Mutations in a nanobody directed against a four helix bundle protein

The target was a four helix bundle protein from Bacteroidota, with the sequence: MYTYNFEKLEIWQLSKNLTVMIYNTTKDFPDSEKFGITNQLRRAAVSIPTNIAEGVNKTSEKERSRYLQIAYGSSMEVISLLLISNELNYIYSEDLEKCRIIINEISNKINAYNRKLNTHSKS

The starting nanobody, numbered sequentially along its chain, was: QVQLQESGGGLVQAGGSLRLSCATSTHLSSLFAVAWFRQAPGKEREFVAVLDFVVDFTDYANSVKNRFTISRDNAKNTVYLQMNSLKPEDTAVYYCAADLSDLGGSSALGEINWGQGTQVTVSS

This is the structural model for those sequences.
Amino acid sequence: MYTYNFEKLEIWQLSKNLTVMIYNTTKDFPDSEKFGITNQLRRAAVSIPTNIAEGVNKTSEKERSRYLQIAYGSSMEVISLLLISNELNYIYSEDLEKCRIIINEISNKINAYNRKLNTHSKS
Amino acid sequence: QVQLQESGGGLVQAGGSLRLSCATSTHLSSLFAVAWFRQAPGKEREFVAVLDFVVDFTDYANSVKNRFTISRDNAKNTVYLQMNSLKPEDTAVYYCAADLSDLGGSSALGEINWGQGTQVTVSS
């Protein structure tokens, strides 16, 4: 059985786990949000592992960094929407904090990777 | 812009069945999700069902759960709503809607495109 290289990356595994948590957490959001904040959260969450997987397959450091920047932005969108969802009483603070921990780890790993790319690529 | 066209509506007796189709002008793999909504005269538009193409997630409004099934045919770029055990309260104009989001991570809100609707009338 073939395992793609991105499956071996901790950052991808974390982002996959976050995505599953977002789908489960938003299950009980009101029907009025199914194409509102629920849809936005799920789309932003899926964007993280998708862009990590796409980026690691690029041969250009500029393109890899671009995809990782998109993943970083999506992680910020997820936490922003979760904070709003908590204010709207759609999720409990316990679930928010579980996601926050994972998002913080993802964003820190992206920042570390981007620092290495900027050190090696001066264009 | 993605075009959506509903079809399959009509008049049906209570207890009967209909299958609605939502044909899209693009591959379903380029969409994030398709949902069905309905609007009865004088009422607000309400959620019916959703199909997410990334993880094949489906969800339903409580009022239609176990009676309606959302599905897809990728080769025909079409999403279906199978409606069984129809009741007079299911009478409405049914709309499909597509989330056209580019998964490229833009913070801009995804564009939702709506079809024109198809009338479903359930007689008692």

All structures were computed models of the complex, and all binding outcomes were predictions drawn from them, not measurements.

1. The first design carried L109A in CDR3, and in the model it looked like a large improvement on the starting nanobody. The leucine had rested against target Q40, whereas the alanine only grazed target R43. Binder D102 gained packing and a salt bridge with R43, and binder D59 settled against target K34, although some packing on target Y23 and F35 was lost. The smaller side chain may have let CDR3 seat more favorably. L109A was carried forward.

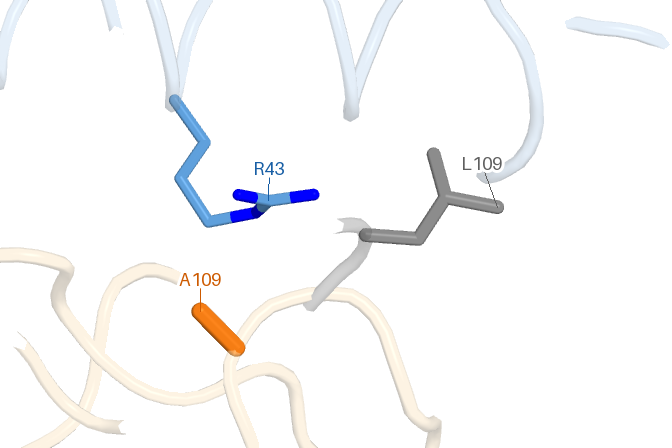
L109A near target R43, with the old binder laid onto the new pose, the old side chain in gray, the new one in orange and target residues in blue. The close-ups each come from a single predicted structure, whose polar contacts are dashed; the description keeps to bonds found in a majority of the models.

2. With T58A in CDR2 and D99E, L100V and G104Y in CDR3, the target was predicted to be engaged less well than by the best design so far. Binder E99 kept the aspartate's hydrogen bond to target N39 and salt bridge to R43, but not its packing on F35 and R43. Binder Y104 lay against target T50, E54 and Y67, giving up the glycine's backbone hydrogen bonds to N51 and R66. Positions 58 and 100 had little or no contact. The cost could not be assigned to one mutation, and none was kept.

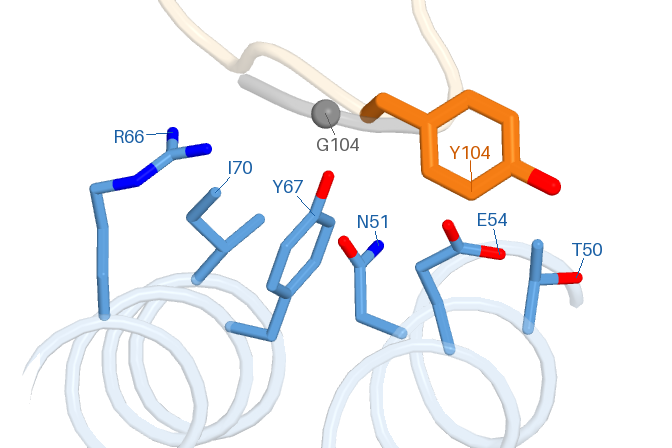
G104Y with target T50, N51, E54, R66, Y67 and I70.

3. For the L103W variant, in CDR3, the predicted strength of binding fell. The leucine had packed against target T50, N51 and E54, while the tryptophan lay over V46, S47 and T50. Its binder neighbors D102 and G104 lost their backbone hydrogen bonds to target N51, although D102 gained a hydrogen bond to S47. In this version of the loop, the ring's new packing apparently did not repay the disturbance around it. The leucine was retained.

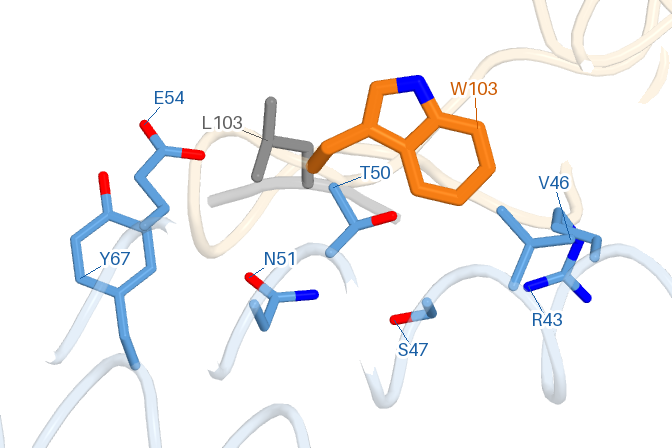
L103W with target R43, V46, S47, T50, N51, E54 and Y67.

4. With D59V in CDR2 and A98G, G104A and G105D in CDR3, the binder was predicted to rank far below the best design so far. No reliable binding arrangement emerged, so the new contacts could not be read. Binder D59 had formed a salt bridge with target K34, which valine cannot make, and the G104 backbone had bonded to target N51 and R66. Replacing adjacent glycines may also have restricted the loop. All four mutations were discarded.

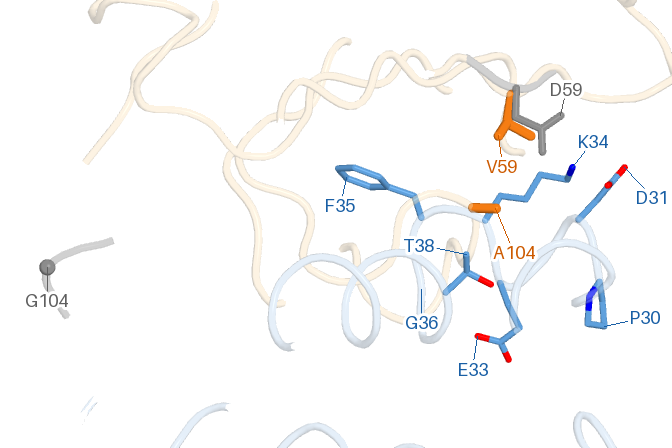
G104A and D59V, with the variant laid onto the earlier design's pose and target residues including D31, K34 and F35.

5. L100V in CDR3, made alone, weakened predicted binding. The leucine had only brushed target R43, and the valine made no lasting contact. Nearby, binder D102 lost its salt bridge with R43 and its packing on R43 and S47, while other binder residues regained packing on target Y23 and F35. The effect was therefore probably indirect and dependent on the surrounding loop. The mutation was not adopted.

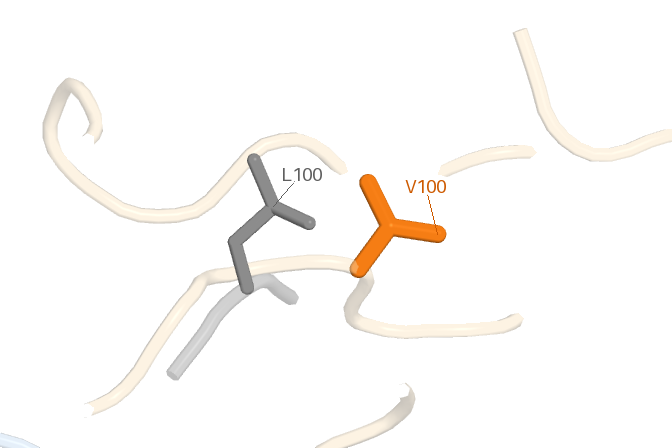
L100V, with no target residue close enough to be drawn.

6. Compared with the best design so far, the D99M variant in CDR3 ranked higher for predicted binding. The aspartate had packed on target F35 and R43, with a hydrogen bond to N39 and a salt bridge to R43. Methionine gave up those polar bonds but lay against F35, N39, Q40 and R43, and the backbone of binder G110 gained a hydrogen bond to Q40. A flexible, nonpolar chain plausibly suited the aromatic ring and the carbon stems of these polar residues, and it would cost less to bury than a charge. D99M joined L109A.

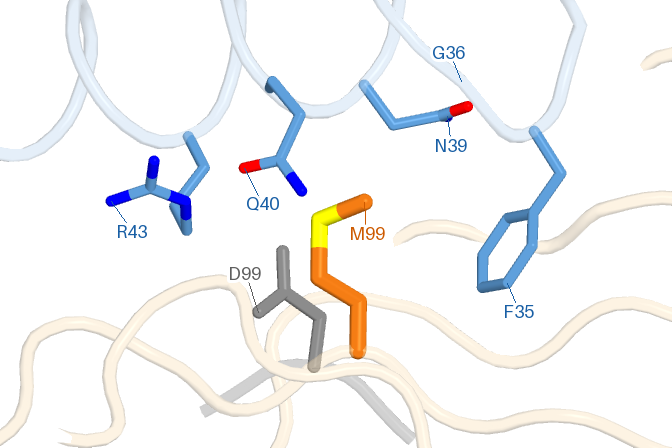
D99M with target F35, G36, N39, Q40 and R43.

7. The A35L mutant, in CDR1, looked like a large step backward in the model. The binder's alanine had sat against the ring of target F35, but the leucine lost that contact and only skimmed target K34 and N39. Binder V50 also lost its packing on F35, and binder D59 its packing on K34. The alanine probably left room for the ring, which a larger side chain took away. It was retained.

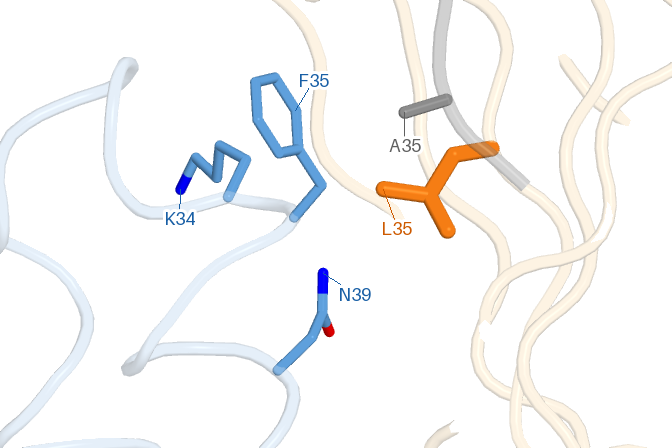
Binder mutation A35L with target K34, F35 and N39.

8. With A109G in CDR3, the target was predicted to be engaged about as well as by the best design so far. Both residues merely grazed target R43, and no other contacts changed. Together with the first design, this suggested that smallness mattered here and that the alanine's methyl group added little. The best design so far was unchanged.

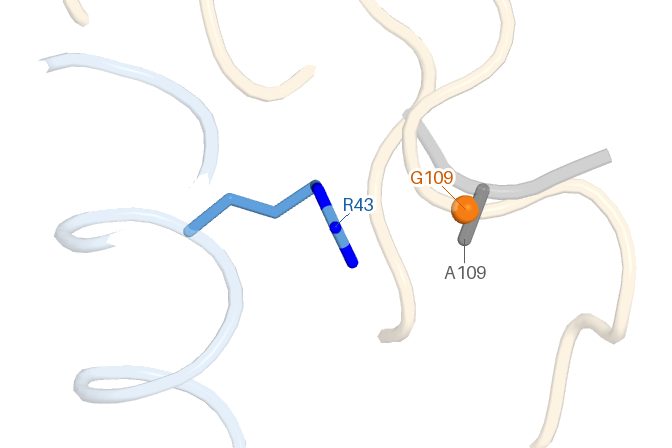
A109G beside target R43.

9. For the variant combining F32Y in CDR1, V54L in CDR2, and G105D and G110L in CDR3, predicted binding dropped sharply. The model could not place this binder with confidence. Previously, binder F32 had packed against target N39, R42 and R43, binder V54 had rested on target V46, and the G110 backbone had bonded to target Q40. Every mutation added bulk, so crowding was plausible, but no single cause could be identified. None was kept.

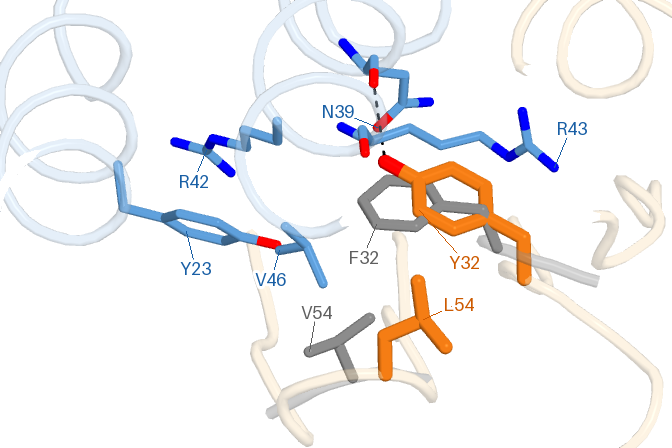
F32Y and V54L with target Y23, N39, R42, R43 and V46.

10. With A98R in CDR3, the binder was expected to rank far below the best design so far. Both residues made only marginal contact with target F35, and the sole loss elsewhere was the packing of binder F57 on target R42. These contacts did not explain so large an effect, although a long, charged side chain might have disturbed the base of the loop. The alanine stayed.

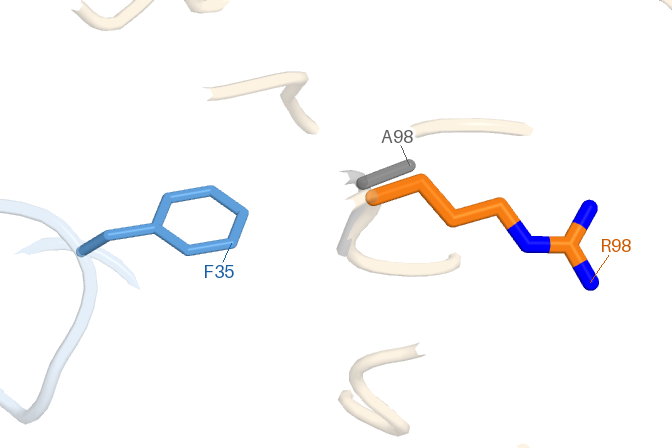
A98R beside target F35.

11. D59W in CDR2 reduced the predicted affinity. The tryptophan still packed against target K34 and added a hydrogen bond to target D31. However, the salt bridge to K34 disappeared, as did the bond between that lysine and the backbone of binder Y60. An acidic partner for K34 appeared to be worth more than a large ring, and D59 was retained.

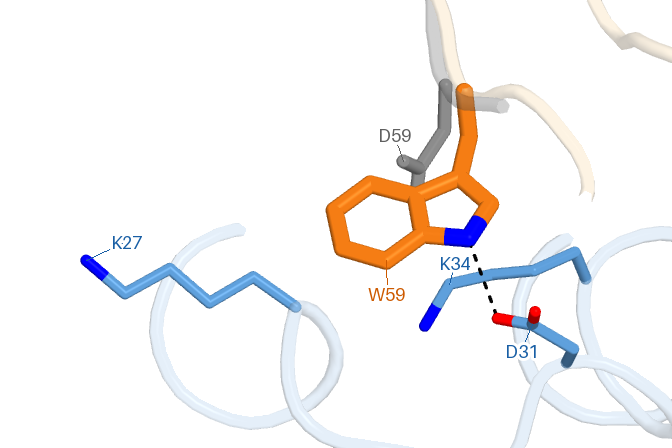
D59W with target K27, D31 and K34.

12. Set against the best design so far, the I112M variant in CDR3 ranked lower for predicted binding. Both side chains packed on target F35, and the only contact lost was between binder V55 and target Y23. The contacts offered no clear explanation, though the stiffer, branched isoleucine may have supported the ring better. The mutation was dropped.

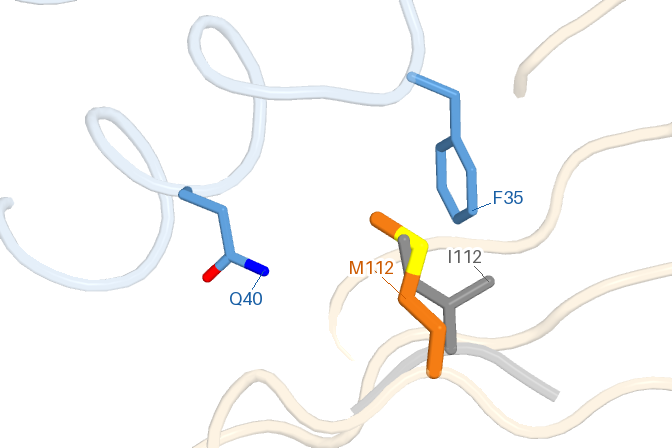
I112M with target F35 and Q40.

13. The mutant combining S30G in CDR1, F53L in CDR2, and L103W and A109G in CDR3 looked like an improvement in the model. Binder L103 had no longer held a lasting contact after D99M, and the tryptophan now covered target V46, S47 and T50. The backbones of binder D102 and G104 gained hydrogen bonds to target N51 and E54, respectively. Positions 30 and 53 stayed clear of the target, and 109 still grazed R43. Since L103W alone had been unfavorable in design 3, its value may have depended on its surroundings, and it could not be credited separately. All four mutations were carried forward.

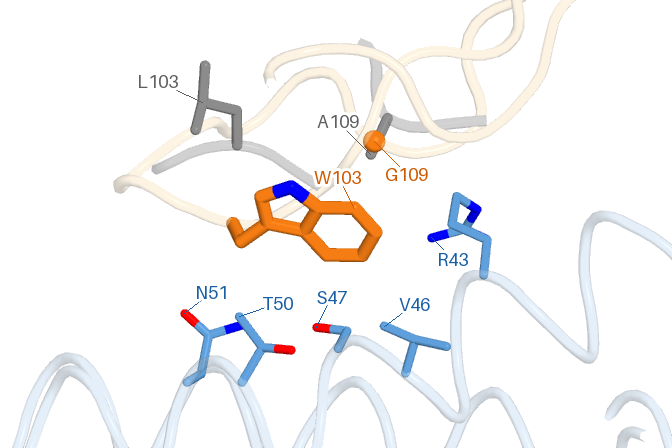
L103W and A109G with target R43, V46, S47, T50 and N51.

14. With V54Y in CDR2 and A97I, M99Y and G105Y in CDR3, the target was predicted to be engaged far less well than by the best design so far. No dependable model of the complex was obtained. Binder A97 and M99 had both bordered target F35, and binder V54 had touched target V46. Larger side chains may have overfilled these sites, but their effects could not be separated. The set was discarded.

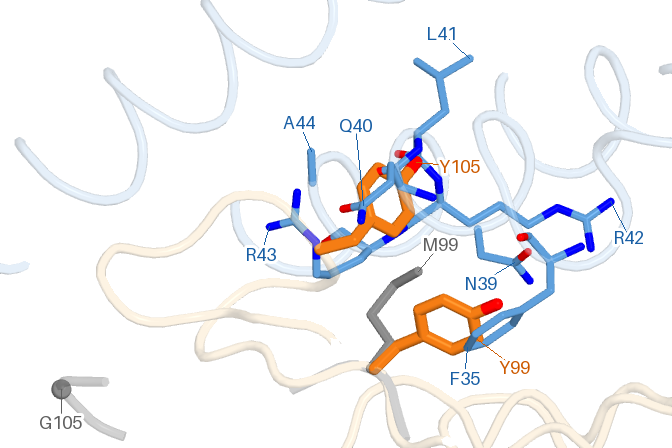
M99Y and G105Y, with the variant laid onto the earlier design's pose and target residues including F35, N39, Q40 and R43.

15. For the D52M variant, in CDR2, the computed strength of binding fell steeply. The aspartate had packed against and hydrogen bonded to target Y23, whereas the methionine lay against target R42. Binder V55, V54 and F47 lost their packing on target Y23, V46 and F35, respectively, and new CDR3 backbone bonds to target R66 and Y67 did not compensate. The short carboxylate, a good partner for a tyrosine hydroxyl, probably anchored CDR2. D52 was retained.

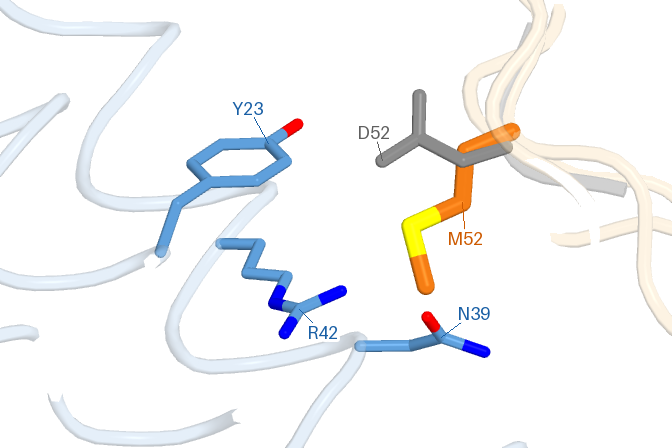
D52M with target Y23, N39 and R42.

16. With F57L in CDR2 and L100V, S101A and A108S in CDR3, the binder was predicted to rank above the best design so far. Binder F57 had only skimmed target R42, while the leucine packed against target Y23. Position 100 still brushed target R43, and positions 101 and 108 made no lasting contact. The new nonpolar packing on the tyrosine was a plausible source of the gain, but F57L was not tested alone. All four were adopted, including L100V, which had been unfavorable by itself in design 5.

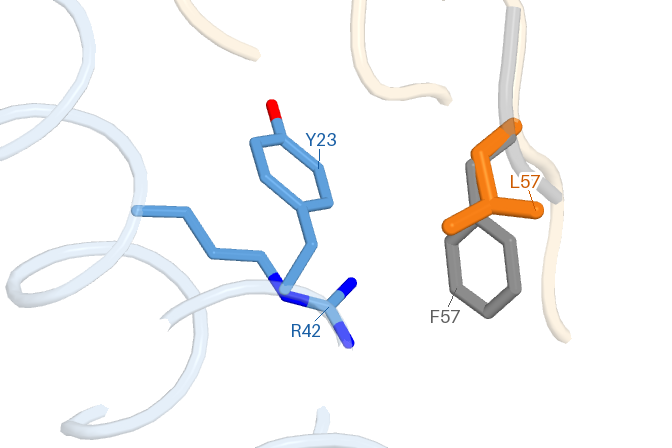
F57L with target Y23 and R42.

17. Together, M99Q, V100Q, W103H and G110Q in CDR3 greatly weakened predicted binding. Binder Q99 hydrogen bonded to target N39 and still packed on R43, but lost the methionine's packing on F35, N39 and Q40. Binder H103 covered only target T50, and Q110 lacked the glycine's backbone bond to target Q40. A new backbone bond from binder Q100 to target R43 did not offset these losses. Trading nonpolar packing for polar groups probably did the harm collectively, and none was kept.

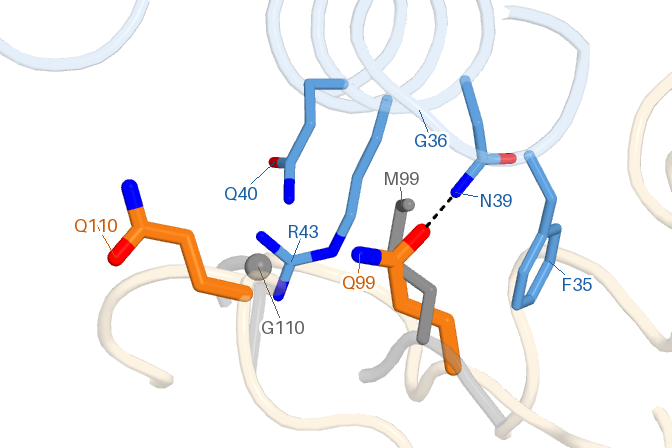
M99Q and G110Q with target F35, G36, N39, Q40 and R43.

18. Compared with the best design so far, the S106T variant in CDR3 ranked about equally for predicted binding. The serine had made no lasting contact, and the threonine only brushed target R66 and I70. An extra methyl group at the rim of the interface apparently mattered little, and the serine was kept.

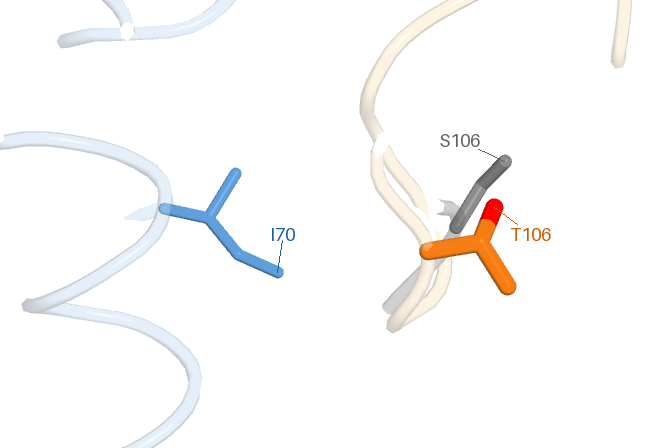
S106T beside target I70.

Design 16 was the best overall, with a confidently modeled interface and predicted binding far better than that of the starting nanobody. It carried S30G, F53L, F57L, D99M, L100V, S101A, L103W, A108S and L109G, giving the sequence: QVQLQESGGGLVQAGGSLRLSCATSTHLSGLFAVAWFRQAPGKEREFVAVLDLVVDLTDYANSVKNRFTISRDNAKNTVYLQMNSLKPEDTAVYYCAAMVADWGGSSSGGEINWGQGTQVTVSS

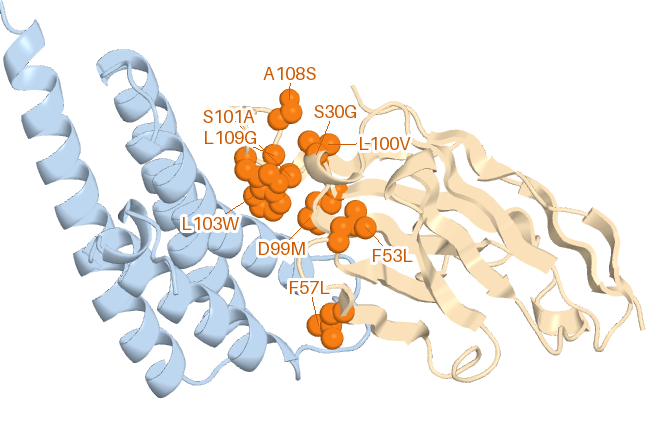
The whole final complex, with the target in pale blue, the binder in pale orange and side chains that differ from the start as orange spheres.

The predictions favored a binder that enclosed the loop residue F35 of the target in a nonpolar pocket, formed by binder A35, F37, F47, V50, A97, M99 and I112. Within it, they preferred a small residue at 35, isoleucine over methionine at 112, and methionine over aspartate at 99, where the side chain also reached target N39, Q40 and R43. On either side, they favored acidic binder residues: D59 for target K34 and D52 for target Y23, the latter flanked by nonpolar V55 and L57. Along the target helix, binder F32 packed on N39, R42 and R43, V54 on V46, and D102 paired with R43. Binder W103 covered target V46, S47 and T50, but was favored only in combination with other mutations. Position 109 was best kept as small as alanine or glycine.

The predictions argued against bulk at binder position 35, arginine at 98, and loss of the acids at 52 and 59. Designs that replaced the CDR3 glycines at 104, 105 or 110 also fared poorly, although always alongside other mutations, so preserving them was a reasonable precaution rather than a demonstrated requirement.